# An antibody Fv against a molybdopterin synthase sulfur carrier subunit

The target is the molybdopterin synthase sulfur carrier subunit from Micrococcales: MITVRLFAAAADVVGTKQLELHADTVADVVTQLSDARTSADVISRCSFLVDGARATEQTALQPGATVDVLPPFAGG

The starting Fv is: VH: EVQLVQSGAEVKKPGASVKVSCKASGYTFDDSGIHWVRQAPGQGLEWIGGIFPVIGYTIYRRKFQGRVTMTADTSTSTVYMELSSLRSEDTAVYYCARVDDRGLDYWGQGTLVTVSS VL: DVQVTQSPSSLSASVGDRVTITCRSSQSVTDSKGFHLLSWYLHKPGKAPQLLIYEASNRASGVPDRFSGSGSGTDFTLTISSLQPEDFATYYCMQGSWDSATFGQGTKVEIK

Folding the sequences together gives this model.
Amino acid sequence: MITVRLFAAAADVVGTKQLELHADTVADVVTQLSDARTSADVISRCSFLVDGARATEQTALQPGATVDVLPPFAGG
Amino acid sequence: EVQLVQSGAEVKKPGASVKVSCKASGYTFDDSGIHWVRQAPGQGLEWIGGIFPVIGYTIYRRKFQGRVTMTADTSTSTVYMELSSLRSEDTAVYYCARVDDRGLDYWGQGTLVTVSS
Amino acid sequence: DVQVTQSPSSLSASVGDRVTITCRSSQSVTDSKGFHLLSWYLHKPGKAPQLLIYEASNRASGVPDRFSGSGSGTDFTLTISSLQPEDFATYYCMQGSWDSATFGQGTKVEIK
């Protein structure tokens, strides 16, 4: 079980601020979120944190991990 | 509507620290990040760094790492930027700005920080 | 770090003129999905900056249609089709995403 937290536009298009998923990678999370009747365009633009660390779609997920889904914003 | 209200002007001596606040209202504080940008007299805009308050995630421009700390108090919808070891070159107007998927869409009114001996 | 250079650094223009400002980044600012992480801001003395254009070409809410943006990769342009009295300001491009930002040095547009 992976906890997914969604912020700003990501929460709006998915319809919730938090949910639990079965996922082995961040890409698995992206796929499941992109089927939510809403534009995959918003999710495709998001960045990801796994347990507070920057991640990519290839990042593996351990059971109990938290994935934060963040819409793009300026910052380095 | 969305507002970012910053703390008032500060006068500091070299070597001191300054802590500027930015209180957000008119939107869900948890949903967005806050960036800090400054403008020294006669200069352009310079990005300092940003914070995503709910996560506590911070990122600082390399130039400022070691001297800047950004924090947030979600109970008051307020972010803070503290800059230490001040020098005259840090004299500037400091802005906070909200970040969403479209850029820096709402800005605070600015806070003048003057560093003088 | 990405370096961002605007051209010109300043210009003088009259009301009604067409104004073009360019922005060049040292690295492509177009992400793998084709989105341009490039925005334009207007800044007047004594006021906070104002977002004009995001993702290279989209006008922010309330921005007049005389402002347009274009470009991709490393080269971007802000165009003001017919300059108005309220448009005399300094204009900045900014490259960045949620975890990085670099402003250009600014272009001051002055009344002739």

The site spans a hydrophobic patch (target Phe7, Leu49 and Leu70), the C-terminal tail from Pro71 to Gly76, and nearby Ser44, Arg45 and Arg54. Initially, CDR-H2 covers the patch, CDR-H3 and CDR-L3 meet the tail, and CDR-L1 lies against Ser44 and Arg45. Binder residues are labelled VH or VL and numbered sequentially along each chain. All structures and binding changes here are computed predictions, with no measurement behind them.

Variant 1. Combining VH Phe52Ala, Ile55Glu and Ile59Leu with VL Ser100Tyr makes predicted binding weaker than in the starting Fv, the initial working design. No reliable binding arrangement emerges. VH Phe52 normally rests on target Leu70 and Phe73, and VH Ile55 on Phe7, Leu49, Asp68 and Leu70. Removing a ring and introducing charge probably spoils this packing, although no substitution is tested alone.

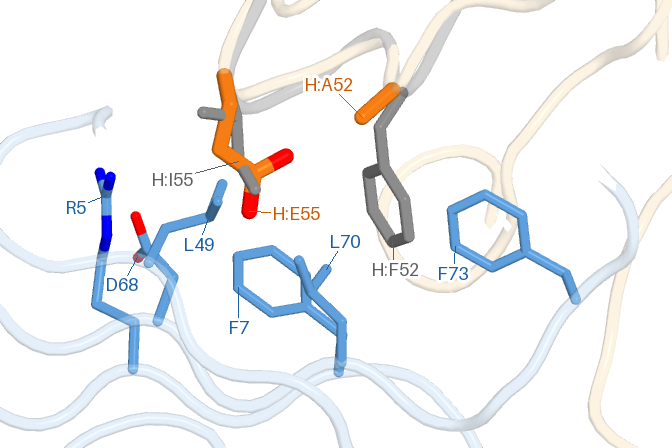
VH Ile55Glu and Phe52Ala, overlaid on the earlier pose near target Phe7, Leu70 and Phe73, with old side chains gray, new ones orange and target residues blue. These views use one predicted model apiece and draw its polar contacts as dashes; the text counts only contacts that most of the models share.

Variant 2. VH Tyr57Ala is expected to reduce affinity. The tyrosine lies against target Leu49, and without it the Fv cannot be placed with confidence. Alanine is presumably too short to cover that part of the patch.

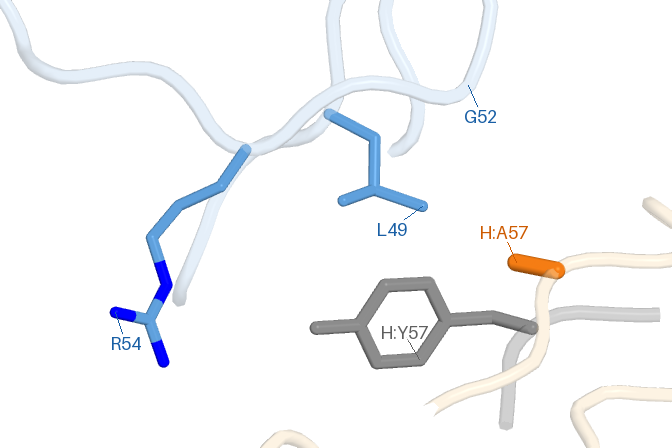
VH Tyr57Ala near target Leu49, Gly52 and Arg54.

Variant 3. With VH Tyr57Gln and VL Phe35Ile and Glu55Arg, the modelled interaction gets weaker. The rings contacting target Leu49 and Arg45 are both gone, and VL Arg55 may repel Arg45. The complex is too uncertain to confirm either explanation.

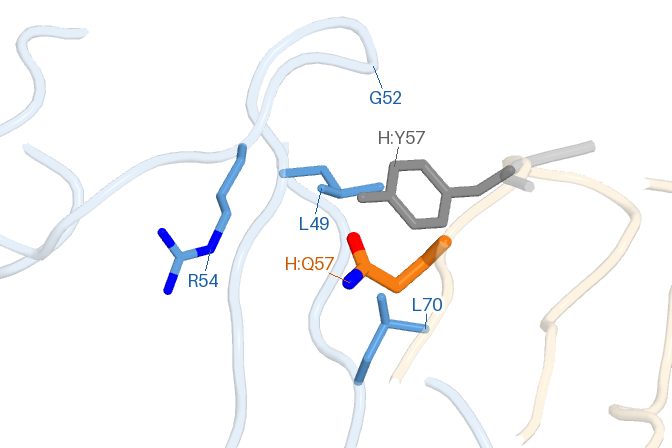
VH Tyr57Gln near target Leu49 and Leu70.

Variant 4. VL Leu37Arg has a positive predicted effect and enters the working design. Leucine makes no consistent contact, whereas arginine reaches target Gly76, perhaps because a long, positive side chain suits the tail's exposed oxygens. The Fv also shifts: VH His35 hydrogen-bonds to the target Phe73 backbone, VH Ile59 meets Phe73, and VH Phe52 meets Pro71. Meanwhile, VH Asp31 loses its salt bridge to target Lys17, and VH Ile55 leaves Leu49 and Asp68.

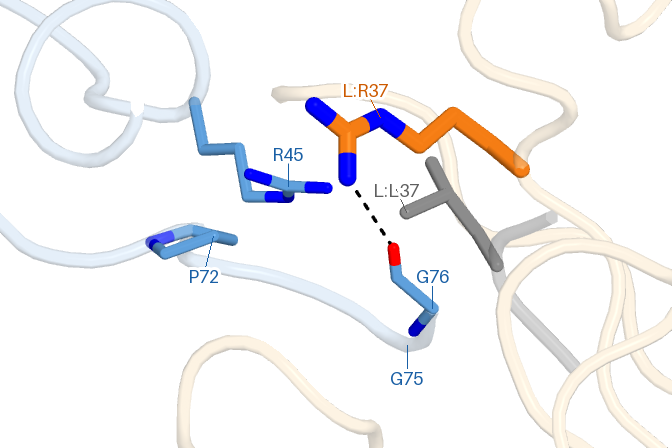
VL Leu37Arg near target Arg45, Pro72 and Gly76.

Variant 5. VH Asp101Gly leaves predicted binding about the same and is not kept. Aspartate sits against target Pro72, while glycine only grazes the tail, suggesting that the aspartate contributes little overall.

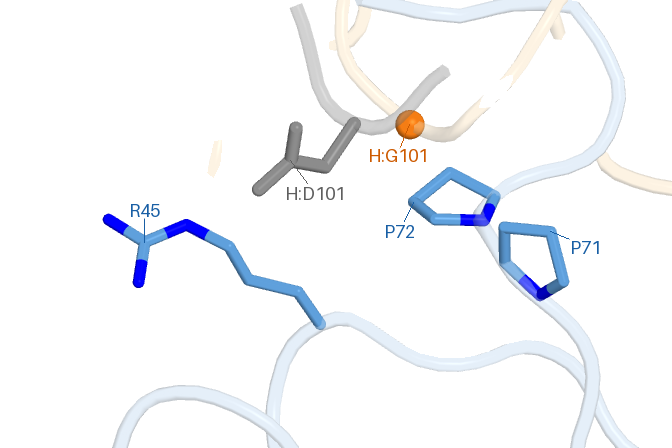
VH Asp101Gly near target Pro71 and Pro72.

Variant 6. For VH Val99Asp, the predicted effect is negative. Aspartate retains the contact with target Phe73 and adds hydrogen bonds to the Ala74 and Gly75 backbone, while VH His35 loses its bond to Phe73. Stripping water from a carboxylate probably costs more than the new bonds repay.

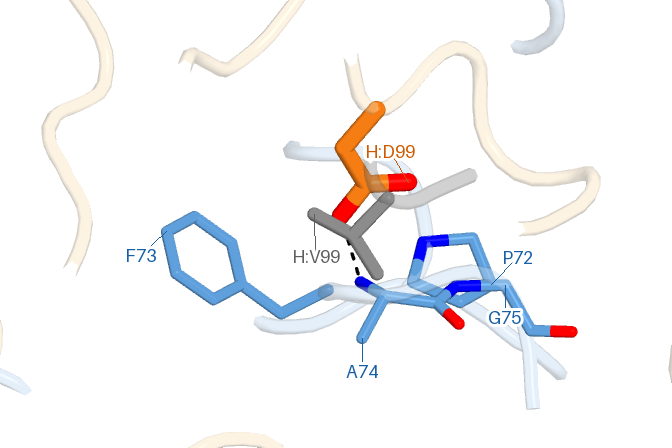
VH Val99Asp near target Phe73, Ala74 and Gly75.

Variant 7. After VL Phe35Tyr, the modelled interaction is essentially unchanged, so phenylalanine stays. Either ring contacts target Ser44 and Arg45. The added hydroxyl hydrogen-bonds to Ser44, but may merely replace a bond to water.

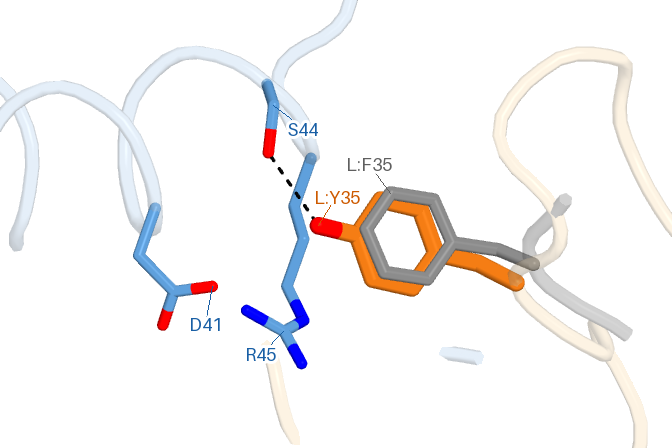
VL Phe35Tyr near target Ser44 and Arg45.

Variant 8. VH Val54Pro, Asp101Gly and Gly103Pro with VL Asp99Gly are expected to enhance affinity, and all four carry forward. VH Pro103 presses against target Phe73, where glycine only skims the tail, and VH Pro54 preserves the Phe7 contact. The new glycines give up packing against target Pro72 and a salt bridge to Arg54. Phe73 also loses its contacts with VH His35 and VL Trp98. Better packing and stiffer loops from the prolines could outweigh these losses, but individual contributions are unresolved.

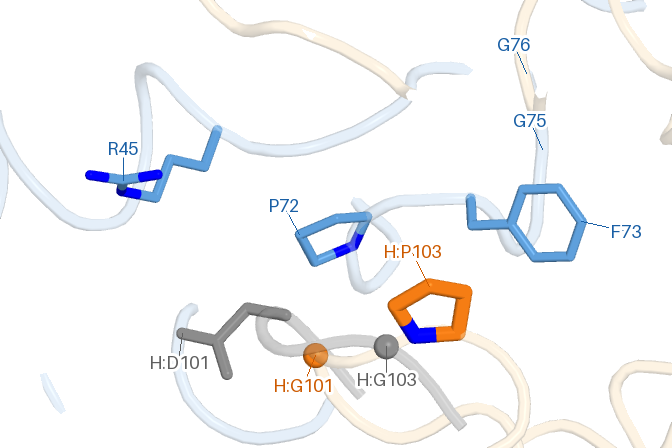
VH Gly103Pro and Asp101Gly near target Pro72 and Phe73.

Variant 9. The predicted effect of VH Asp100Asn is neutral, and it is not adopted. Aspartate has no stable target partner and asparagine only brushes target Ala8, so charge here seems unimportant.

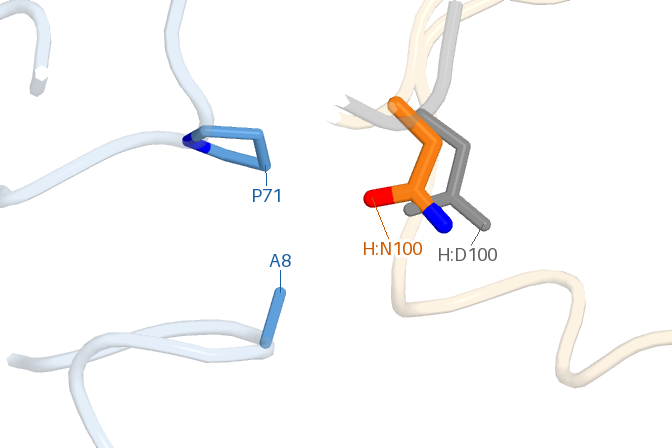
VH Asp100Asn near target Ala8 and Pro71.

Variant 10. With VH Pro54Glu and Tyr57Ile plus VL Phe35Tyr and Arg37Lys, predicted binding is much weaker. The Fv has no dependable placement. Charge beside target Phe7 and loss of the ring on Leu49 are plausible causes, and lysine may not substitute for arginine at the tail. VL Phe35Tyr, neutral alone earlier, is a less likely culprit.

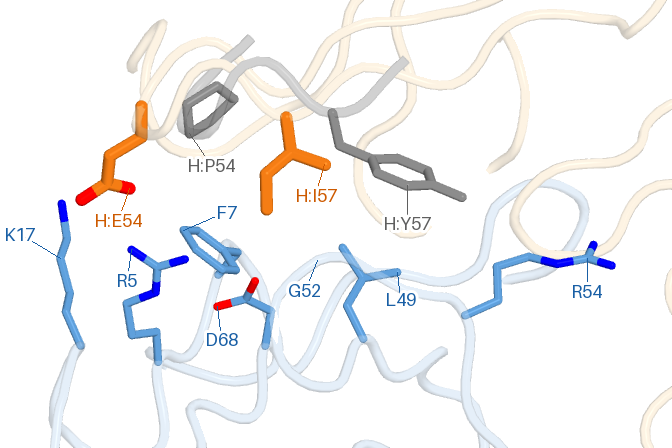
VH Tyr57Ile and Pro54Glu near target Phe7 and Leu49.

Variant 11. VH Ile55Asp and Pro103Trp with VL Trp98Glu are expected to reduce affinity sharply. The geometry becomes uncertain, leaving only the old contacts as a guide. Aspartate replaces a hydrophobic contact with target Phe7 and may repel Asp68, while tryptophan may crowd Phe73.

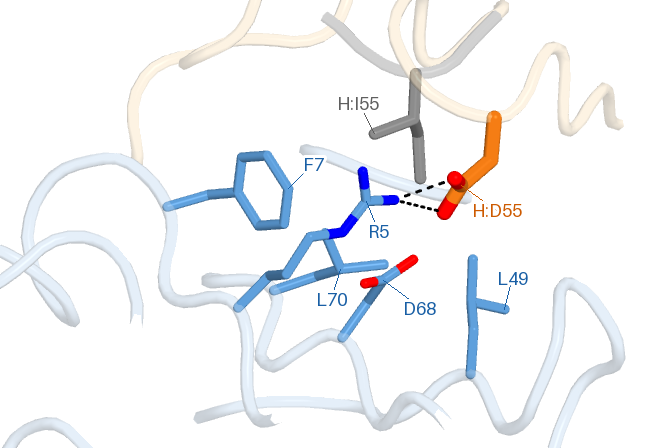
VH Ile55Asp near target Phe7 and Asp68.

Variant 12. VH Phe52Ile, Pro54Gln and Val99Ser with VL Gly96Phe make the modelled interaction far weaker. VH Ile52 keeps target Phe7 and Leu70 but trades Pro71 for Ala74 and Gly75. VH Gln54 and Ser99 still meet Phe7 and Phe73, respectively, and VL Phe96 adds packing against Pro72 and Phe73. The contacts alone do not explain the drop, though polar side chains may be poorer partners for these rings.

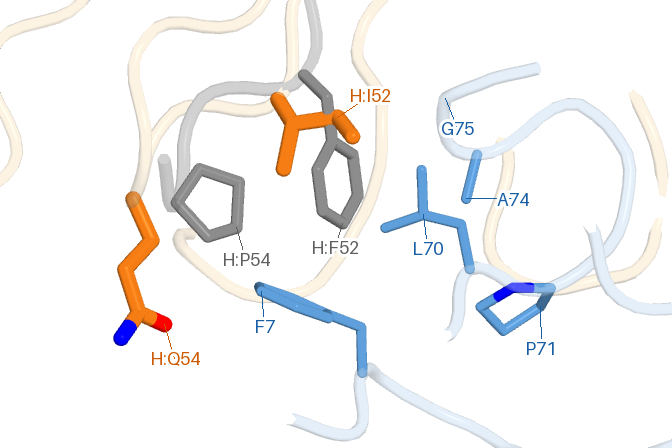
VH Phe52Ile and Pro54Gln near target Phe7, Leu70 and Pro71.

Variant 13. VL Gly99Thr weakens predicted binding. Both residues make only glancing contact with target Arg54, and a faint contact with Gly76 disappears. That explains little, but the loop may favor a backbone shape more accessible to glycine.

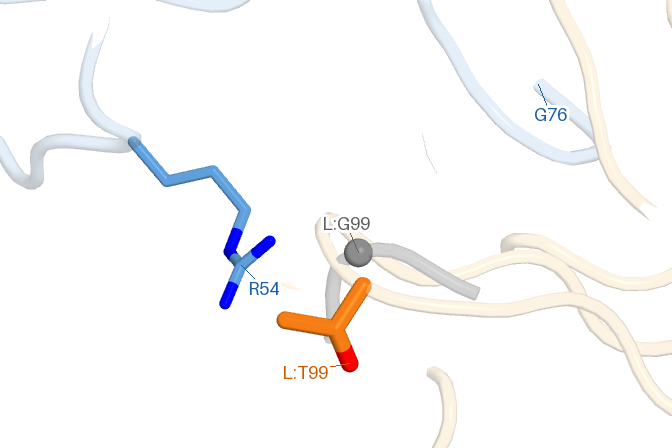
VL Gly99Thr near target Arg54 and Gly76.

Variant 14. Together, VH Val99Thr and VL Arg37Gly, Trp98Pro and Gly99Thr have a negative predicted effect. VH Thr99 loses valine's packing against target Phe73, although VL Thr99 now rests on Arg54. VL Lys33 exchanges its salt bridge to target Glu57 for a hydrogen bond to the Ser44 backbone. Loosening the tail and removing the previously helpful VL Arg37 may both contribute.

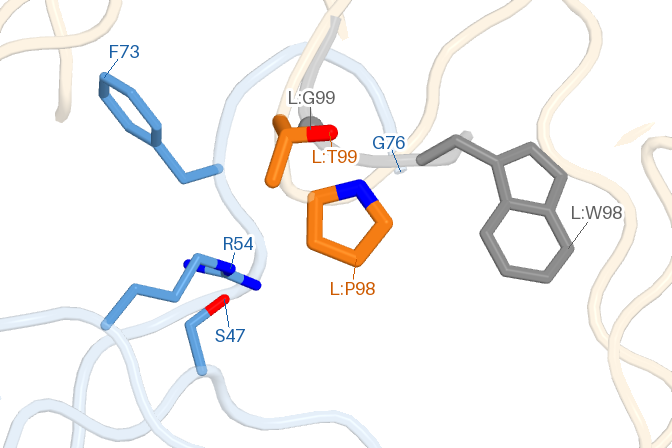
VL Trp98Pro and Gly99Thr near target Ser47, Arg54 and Phe73, with the old binder overlaid on the new pose.

Variant 15. When VH Ile55Gln, Tyr57Met and Val99Met join VL Ser100Glu, the modelled interaction gets much weaker. No trustworthy complex results. The partners of target Phe7, Leu49 and Phe73 all change at once, probably disturbing the fit to both patch and tail.

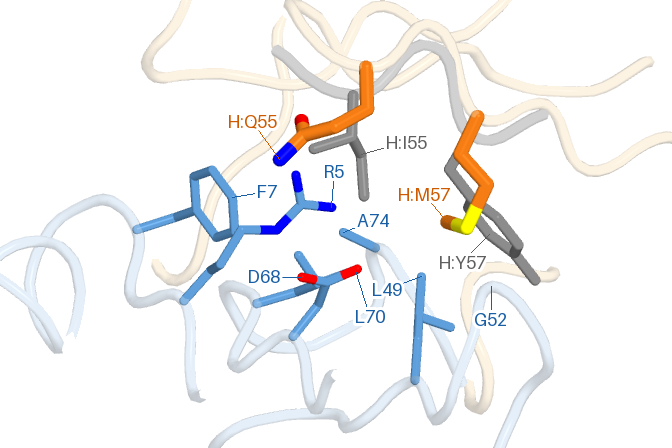
VH Tyr57Met and Ile55Gln, overlaid on the earlier pose near target Phe7 and Leu49.

Variant 16. VH Ile55Val and Gly101Gln with VL Trp98Asn give stronger predicted binding and join the working design. VH Val55 keeps target Phe7 while releasing Asp68, and VH Gln101 settles against Pro72, which glycine hardly reaches. VL Trp98 is by now only lightly engaged, so replacing it probably costs little. VH Val99 also gains target Ala74, and VH Asp100 forms a backbone-to-backbone hydrogen bond with Phe73. A closer fit along the tail may explain the combined gain.

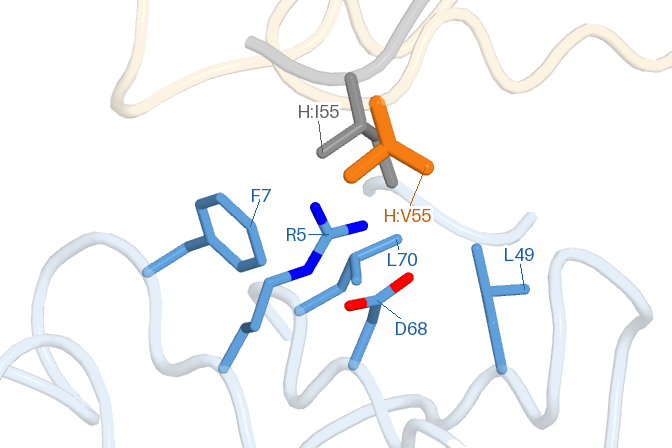
VH Ile55Val near target Phe7 and Asp68.

Variant 17. For VH Asp31Leu, Pro54Met and Asp100Ser, the predicted effect is strongly negative. VH Leu31 and Met54 retain target Ala8 and Phe7, respectively, but the Fv shifts. Target Phe73 loses its backbone bond to VH position 100 and its packing with VH Val99, meeting VH Tyr57 instead. Side-chain changes can apparently break a backbone bond by repositioning a loop.

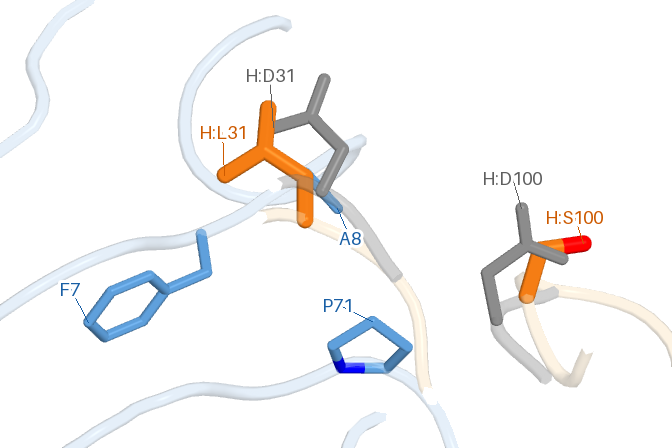
VH Asp31Leu and Asp100Ser near target Phe7, Ala8 and Pro71.

Variant 16 is the best design overall, with a confidently modelled interface and much stronger predicted binding than the start. It carries VH Val54Pro, Ile55Val, Asp101Gln and Gly103Pro, plus VL Leu37Arg, Trp98Asn and Asp99Gly.

Its sequence is: VH: EVQLVQSGAEVKKPGASVKVSCKASGYTFDDSGIHWVRQAPGQGLEWIGGIFPPVGYTIYRRKFQGRVTMTADTSTSTVYMELSSLRSEDTAVYYCARVDQRPLDYWGQGTLVTVSS VL: DVQVTQSPSSLSASVGDRVTITCRSSQSVTDSKGFHRLSWYLHKPGKAPQLLIYEASNRASGVPDRFSGSGSGTDFTLTISSLQPEDFATYYCMQGSNGSATFGQGTKVEIK

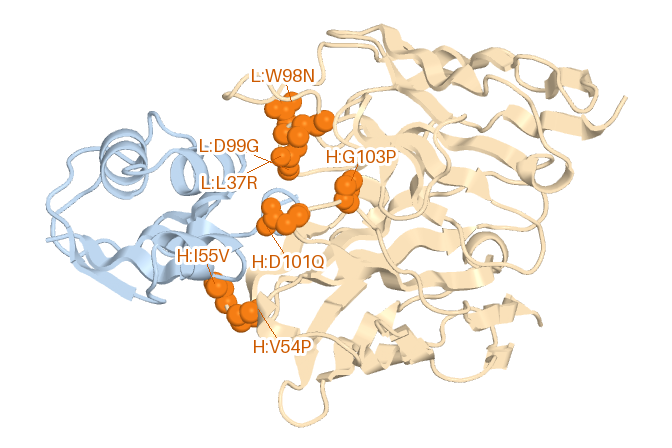
The final complex, with the target pale blue, the binder pale orange and side chains differing from the start as orange spheres.

The predictions favor hydrophobic cover for the target's patch: aromatic VH Phe52 over Phe7 and Leu70, VH Tyr57 over Leu49, and compact nonpolar residues at VH 54 and 55 beside Phe7. Along the tail, they favor VH Val99 and Pro103 against Phe73, VH Gln101 against Pro72, a backbone bond from VH Asp100 to Phe73, and VL Arg37 hydrogen-bonding to the Pro72 backbone. At the polar edge, VL 35 accepts phenylalanine or tyrosine, while VL Lys33 and Glu55 pair with target Glu57 and Arg45.

Single substitutions support VH Tyr57, VH Val99, VL Arg37 and glycine over threonine at VL 99; most other preferences rest on combinations or modelled contacts. The predictions argue against removing the CDR-H2 rings or putting charged or polar side chains at VH 54, 55 and 99, even where new hydrogen bonds appear.